# Designing a minibinder for a RodZ-like domain

The target was the cytoskeleton protein RodZ-like C-terminal domain-containing protein from Roseomonas sp. TAS13.

Target sequence: MIKRQDGQGRIVLRAAPGPGEGSWVQIRAKGASRPLLSRLLRPGETYTVPAGEGMTLTTGKADALEIIVDGQTSPFLAGRTNVVRDIPLDPDRLRNPAPAGG

Starting binder sequence: SKLFTFKDIPLSKYTSEQQDVIGHAMLSFYDYEEEKGVKGLKDYSLSKQMLLIFEYGLEYMEENDLATKKELRILKEVIKKLQ

Structure prediction before any mutation:
Amino acid sequence: MIKRQDGQGRIVLRAAPGPGEGSWVQIRAKGASRPLLSRLLRPGETYTVPAGEGMTLTTGKADALEIIVDGQTSPFLAGRTNVVRDIPLDPDRLRNPAPAGG
Amino acid sequence: SKLFTFKDIPLSKYTSEQQDVIGHAMLSFYDYEEEKGVKGLKDYSLSKQMLLIFEYGLEYMEENDLATKKELRILKEVIKKLQ
């Protein structure tokens, strides 16, 4: 069995499969003016988030995007639609998000 | 009246590369709007709103070094065809 390095590849973004149009994703890192990634993920496409701290995700269509942490879908985006900005790309926070309004 | 959003983008008119840059411009427009404000946008047709949003996004991307030279060139071509 191959074990993953700490932080390496723990978060995977997946655009919902099927007839939709996918979702824009933008990943920004602390201290960088330009995003690390800015593209449309088409239905069924995945992107593995590189290891690192201080990264955030913005999506153009939250209901078309799945955030997968250690092989399990994060509840972070459940019930959310349209643009969701500045999502922390932190496995622990994505696994156990704080309730809305909290 | 309705504001233009990501779902209003006619994706089939654009190449994959153009689609990526359009998304970048849309997100940059939201930063522009938050920082500087934009009045009366929803009073325009959706097609006019799209043009204006891409123009504001382009301006913000240039001012803040948010995009590569290639991305800026692609966006400028998209804008030119909308005019």

All structures and binding outcomes here were estimated by computation, and none was measured.

## Helix 1 and the N-terminal loop

The first trial made the swap Q19A in binder helix 1, and the variant was predicted to bind better than the starting design. Glutamine had rested against target L40 and hydrogen-bonded to target R42, whereas alanine retained only the backbone hydrogen bond to target W24. Lost contacts alone do not explain a gain, but a small side chain may have let the helix sit more comfortably. This variant became the current lead.

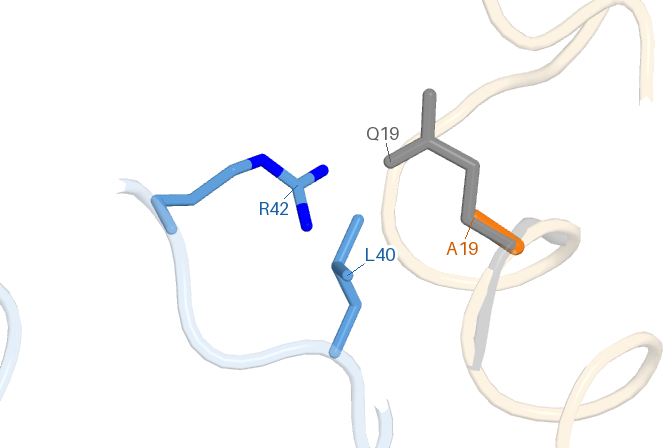
Q19A near target L40 and R42, with the old side chain in gray, the new one in orange and target residues in blue. Each close-up shows one of several predicted models, with close polar atoms joined by dashes; the description keeps to bonds found in a majority of the models.

For I9F, in the binder's N-terminal loop, modelled binding was far weaker than that of the current lead. Isoleucine had lain against target W24, but phenylalanine found no lasting contact. Binder D65 and A67 also lost their backbone hydrogen bonds to target S33 and R34, suggesting that the larger ring disturbed the fit well beyond its own site.

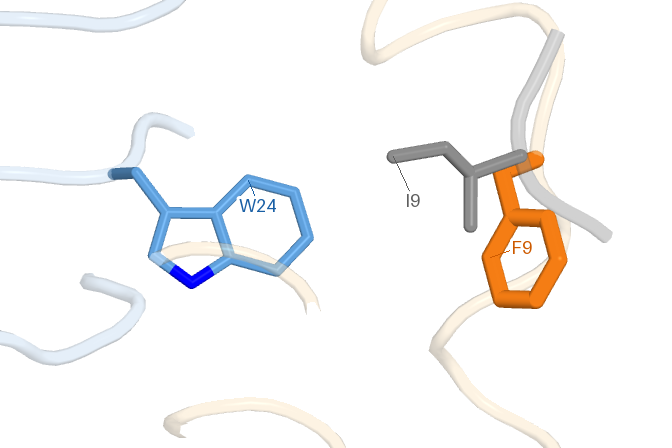
I9F beside target W24.

The expected effect of H24Q, in helix 1, was detrimental to affinity. The binder's histidine had packed against target P35, while glutamine only grazed target Q26, P35 and S38. A flat ring probably covers proline better than a flexible amide does.

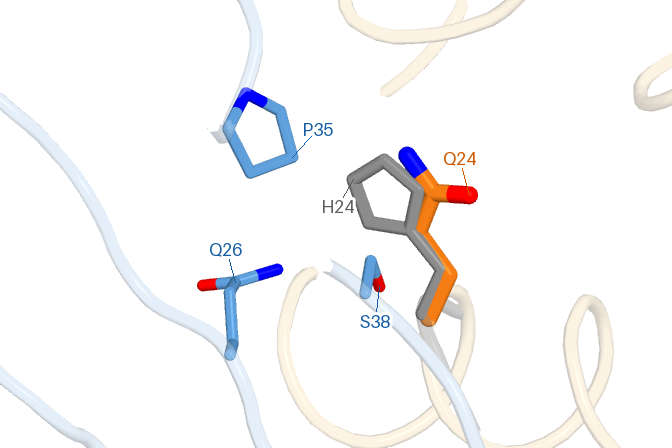
H24Q with target Q26, P35 and S38.

According to the prediction, the loop swap L11M made binding much worse. Leucine had touched target E21, W24 and L40, and methionine reached only W24. Both are hydrophobic, so the difference probably lay in shape, with branched leucine filling the site more fully.

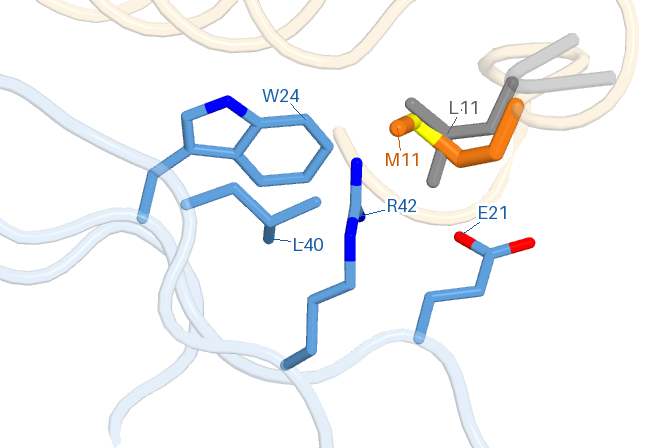
L11M among target E21, W24, L40 and R42.

The next trial paired K7S with S16Q, and computed binding was stronger than that of the current lead. In the loop, K7 had made no persistent contact, and serine only brushed target E21 and K61. In helix 1, glutamine preserved the hydrogen bond that S16 had made to target R42 and added one to the backbone of target L40. That longer reach may have helped, as may removing a positive charge near target K61, but neither swap was tested alone. Both were carried forward.

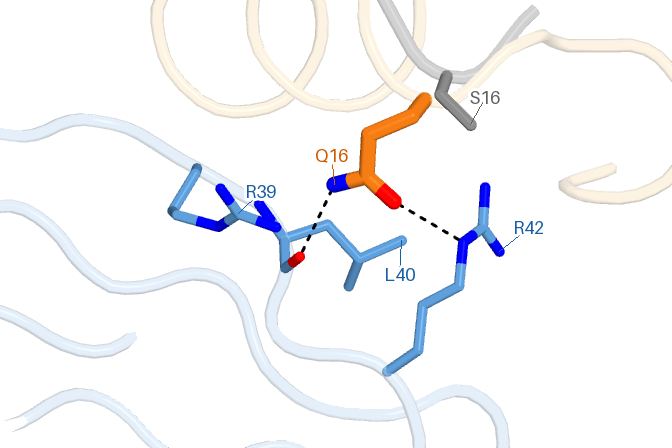
S16Q facing target R39, L40 and R42.

## The loop after helix 2 and the face of helix 1

No effect on affinity was expected from L66Q, in the loop after binder helix 2. Leucine had only skimmed target R28, S33, R34 and P35. Glutamine formed hydrogen bonds to R28 and the backbone of S33, and binder D65 gained one to S33. Such bonds may do little more than replace bonds to water. The swap was not kept.

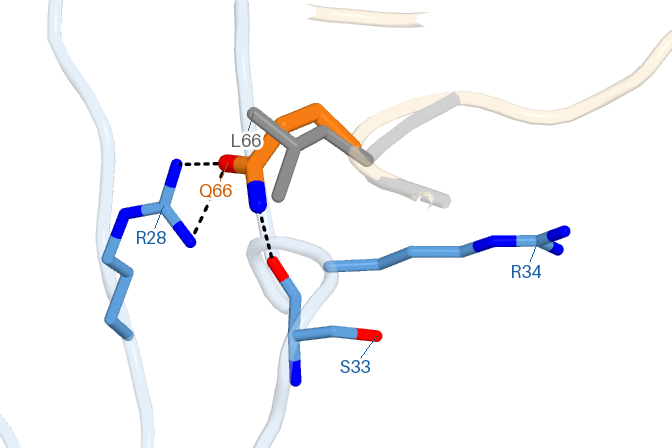
L66Q near target R28, S33 and R34.

The prediction had D20L, in helix 1, binding far worse than the current lead. Aspartate had lain against target R39 and hydrogen-bonded to the backbone of target L40. Leucine packed against target W24 and R39 but could not make that bond. Binder Q16 also lost its bond to L40, L11 its contact with target E21, and D65 its backbone bond to target S33. The exposed edge of a target strand seems to have needed a polar partner here.

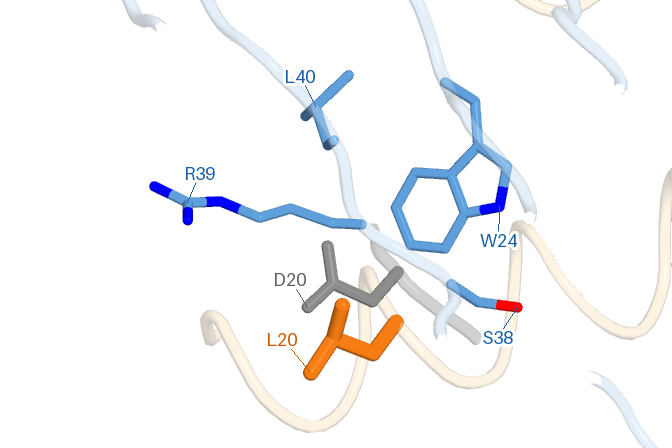
D20L with target W24, S38, R39 and L40.

With Y30F in helix 1 and A67P in the loop after helix 2, modelled binding was much weaker. Phenylalanine stayed against target V83, as tyrosine had, and added a backbone hydrogen bond to target R85. Proline lost the backbone bond from A67 to target R34, although binder L66 gained one. Binder D65 lost its backbone bond to target S33, and F6 its contact with target K61. Proline restricts the backbone and has no amide hydrogen, so it may have distorted the loop, but the trial could not separate the swaps.

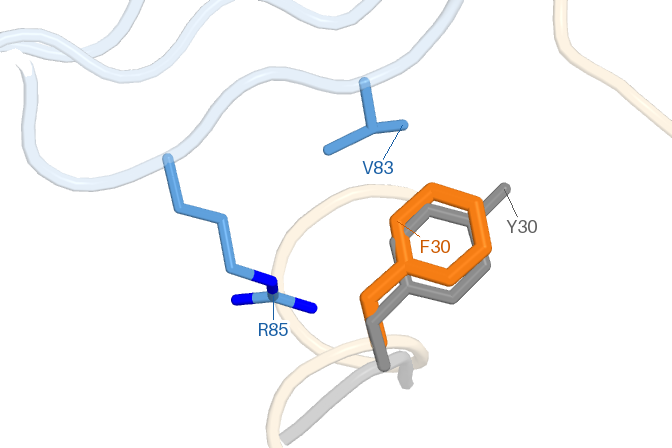
Y30F beside target V83 and R85.

The predicted effect of L27F, in helix 1, was beneficial to affinity. Leucine had packed against target Q26 and T58, and phenylalanine extended that contact to target W24, T59 and G60. The broad ring apparently covered strand surface that leucine had left open, helped by the absence of a side chain on G60. This variant became the current lead.

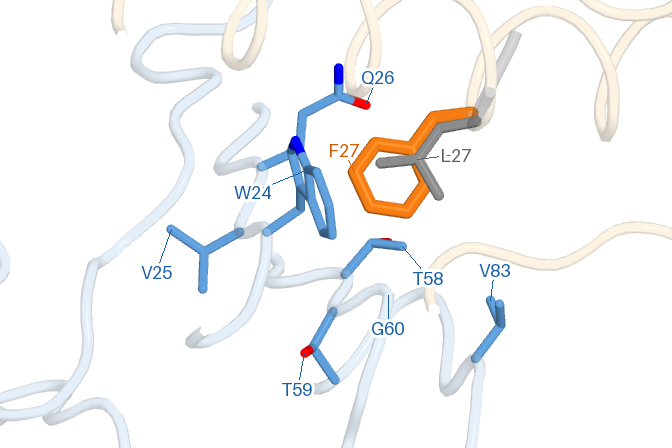
L27F against target W24, V25, Q26, T58, T59, G60 and V83.

According to the prediction, Y30E bound about as well as the current lead and was not adopted. Glutamate retained tyrosine's contact with target V83 and formed a salt bridge with target R85, but binder E34 lost its own bridge to that arginine. One acid seems simply to have replaced another. The tolerance of this position also cast more suspicion on A67P in the earlier pair, without settling the matter.

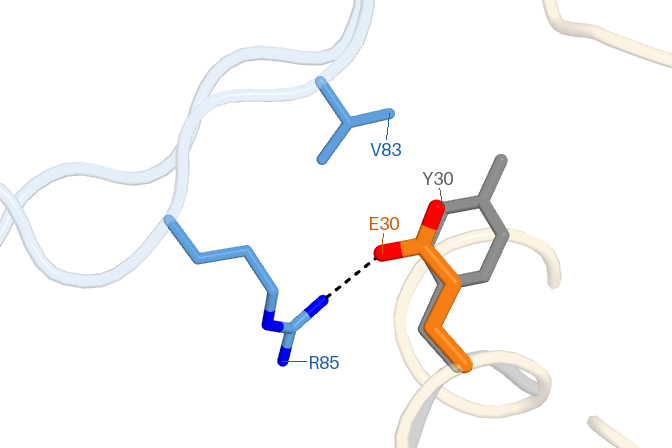
Y30E beside target V83 and R85.

## Around the rim of the interface

For P10D, in the N-terminal loop, computed binding was on par with that of the current lead. Neither proline nor aspartate made lasting contact with the target, although the position lay between binder I9 and L11, which both did. Proline stayed.

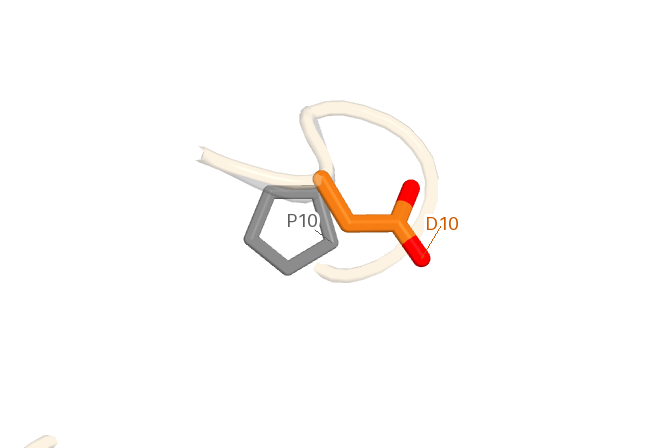
P10D, with no target residue close enough to be drawn.

The expected effect of Q16P together with H24Q, both in helix 1, was to lower affinity. Proline gave up the hydrogen bonds to target R42 and the L40 backbone, leaving only a glancing contact with R42. Glutamine again touched only lightly where histidine had packed, by now against target S38 as well as P35. H24Q had already been unfavorable alone in an earlier lead, so any added cost of proline remained uncertain.

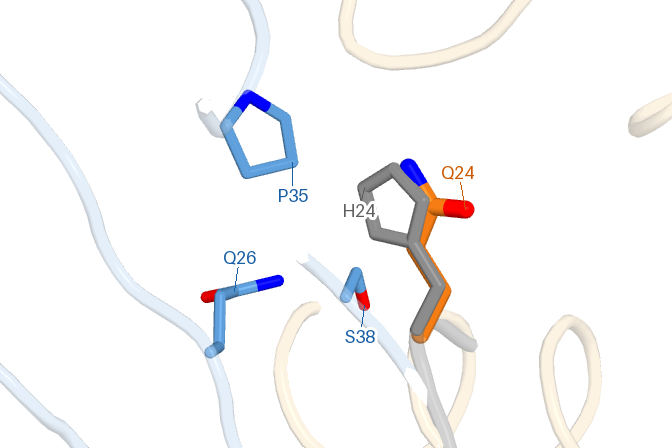
H24Q near target Q26, P35 and S38.

The combination of L11H and N64E was predicted to bind worse than the current lead. Histidine touched target E21, W24 and L40 just as leucine had, and at the end of helix 2, glutamate grazed target S33 just as asparagine had. Elsewhere, binder Q16 and L66 gained packing against target R39 and S33, respectively, while F6 lost target K61. These contacts did not clearly explain the result, though a polar ring may have been a poor match for target W24 and L40.

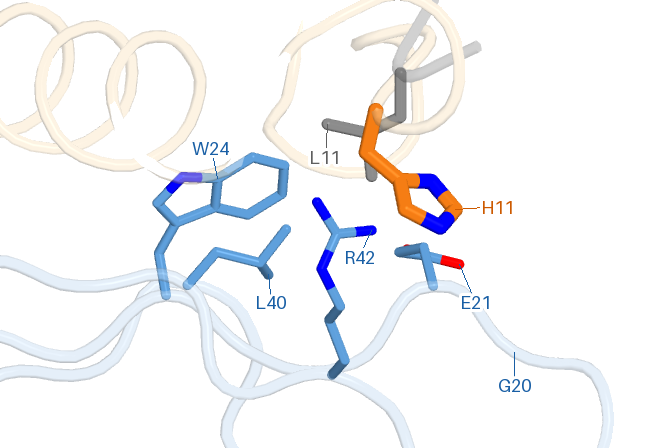
L11H among target G20, E21, W24, L40 and R42.

For the loop swap L66I, modelled binding matched that of the current lead. Isoleucine settled against target S33, where leucine had made only light contact. As with glutamine, closer contact here brought no evident gain, and leucine stayed.

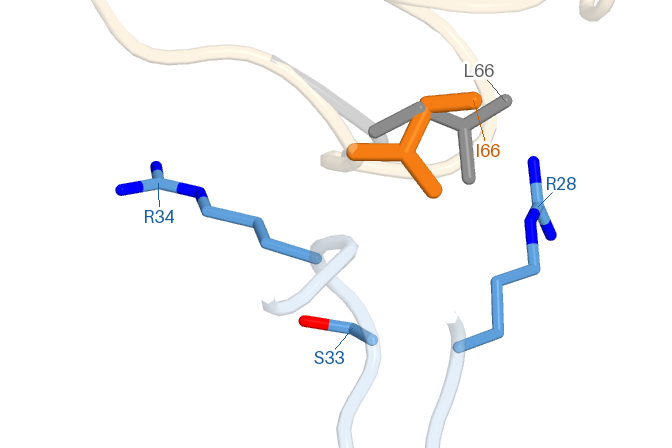
L66I near target R28, S33 and R34.

No change in affinity was expected from N64E alone, and it was not kept. Both side chains merely brushed target S33. This pointed to L11H as the likely source of the preceding pair's loss, and showed why a swap is most informative when also tested by itself.

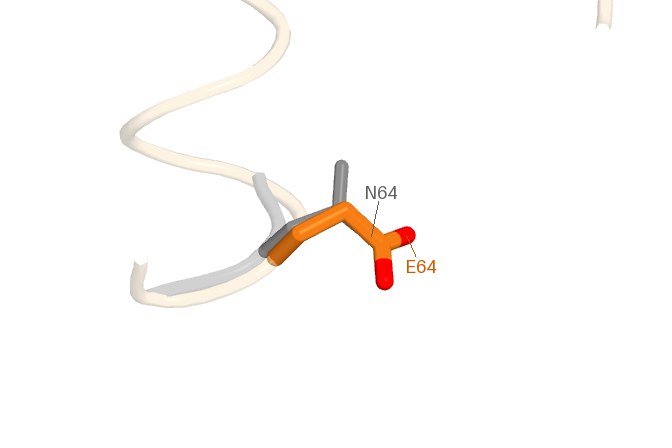
N64E, with no target residue near enough to be shown.

## Facing target W24, S33 and R34

According to the prediction, G23S in helix 1 bound far worse than the current lead. Glycine had scarcely touched target W24, whereas serine pressed against it. Binder F27 gained contact with target V25, and D65 a backbone bond to target R34, but A19 lost its backbone hydrogen bond to W24 and F6 lost target K61. Even a small side chain appears to have crowded the tryptophan, so glycine's contribution was probably the room it left.

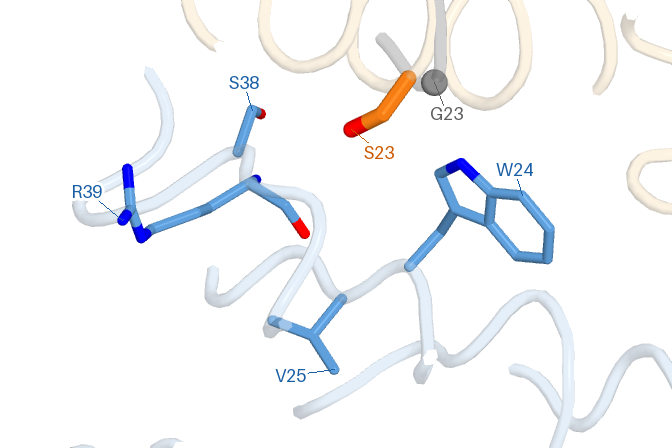
G23S with target W24, V25, S38 and R39.

For the loop swap D65M, computed binding was level with that of the current lead. Methionine preserved the backbone hydrogen bond to target S33 but lost aspartate's salt bridge with target R34, and binder A67 lost its backbone bond to R34 too. These links to R34 seemed dispensable, or else were offset in a way the contacts did not show. Aspartate stayed.

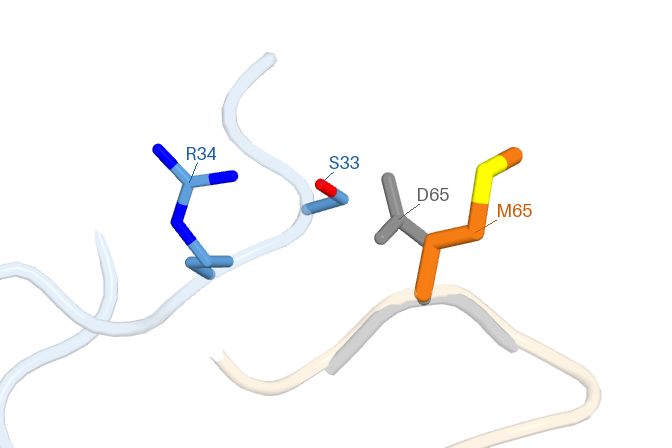
D65M beside target S33 and R34.

The predicted effect of A67K, in the same loop, was detrimental to affinity. Alanine's backbone hydrogen bond to target R34 gave way to a faint contact, and binder D65 lost its backbone bond to target S33. Lysine's length, or its positive charge near an arginine, may have displaced the loop. Because D65M had shed the R34 bond without evident cost, the loss at S33 may have been the more telling sign.

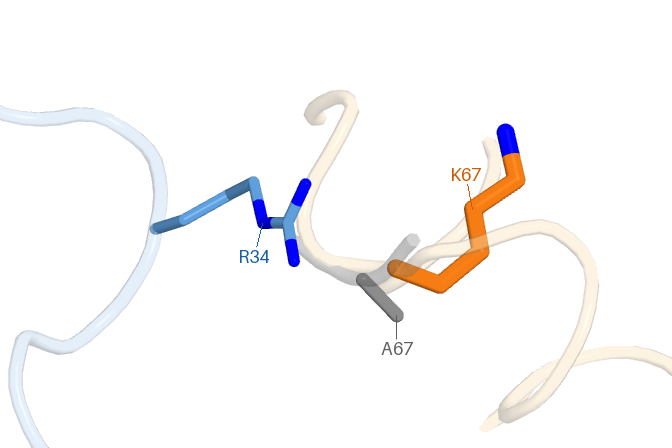
A67K next to target R34.

## The whole interface

The best design overall carried K7S, S16Q, Q19A and L27F. It was predicted to bind far better than the starting design, and its interface was modelled with confidence.

Final binder sequence: SKLFTFSDIPLSKYTQEQADVIGHAMFSFYDYEEEKGVKGLKDYSLSKQMLLIFEYGLEYMEENDLATKKELRILKEVIKKLQ

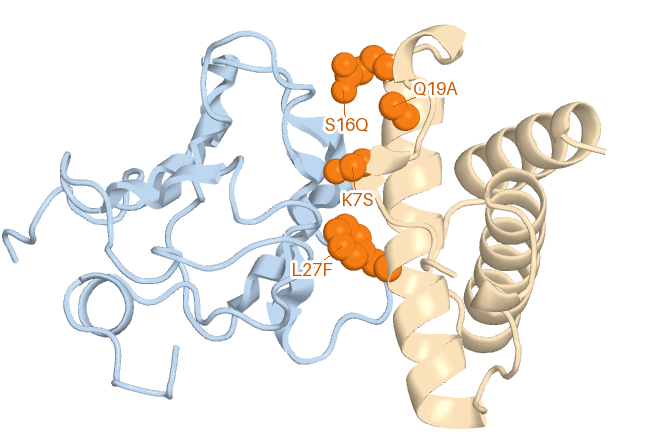
The final complex, with the target in pale blue, the binder in pale orange and side chains that differ from the start as orange spheres.

The predictions favored a close, largely hydrophobic fit around target W24. Binder F6, I9 and L11 packed against it from the loop, with branched aliphatic side chains preferred at 9 and 11. From helix 1, the favored arrangement was alanine at 19, glycine at 23 and phenylalanine at 27, which spread across the neighboring target strands.

Along target R39, L40 and R42, the predictions favored polar partners: aspartate at binder position 20 and, less certainly, glutamine at 16. Histidine was preferred to glutamine at binder position 24, against target P35 and S38, and alanine to lysine at 67, beside target R34. Binder D31 and E34 paired with target R85, though neither they nor F6 were varied. Binder positions 10, 30, 64, 65 and 66 each accepted a swap with little predicted change.

The predictions argued against crowding target W24, replacing binder D20 with a hydrophobic residue, and putting lysine, or probably proline, at binder position 67. Added contacts were a poor guide by themselves, and the largest predicted losses often came with broken backbone hydrogen bonds elsewhere in the interface.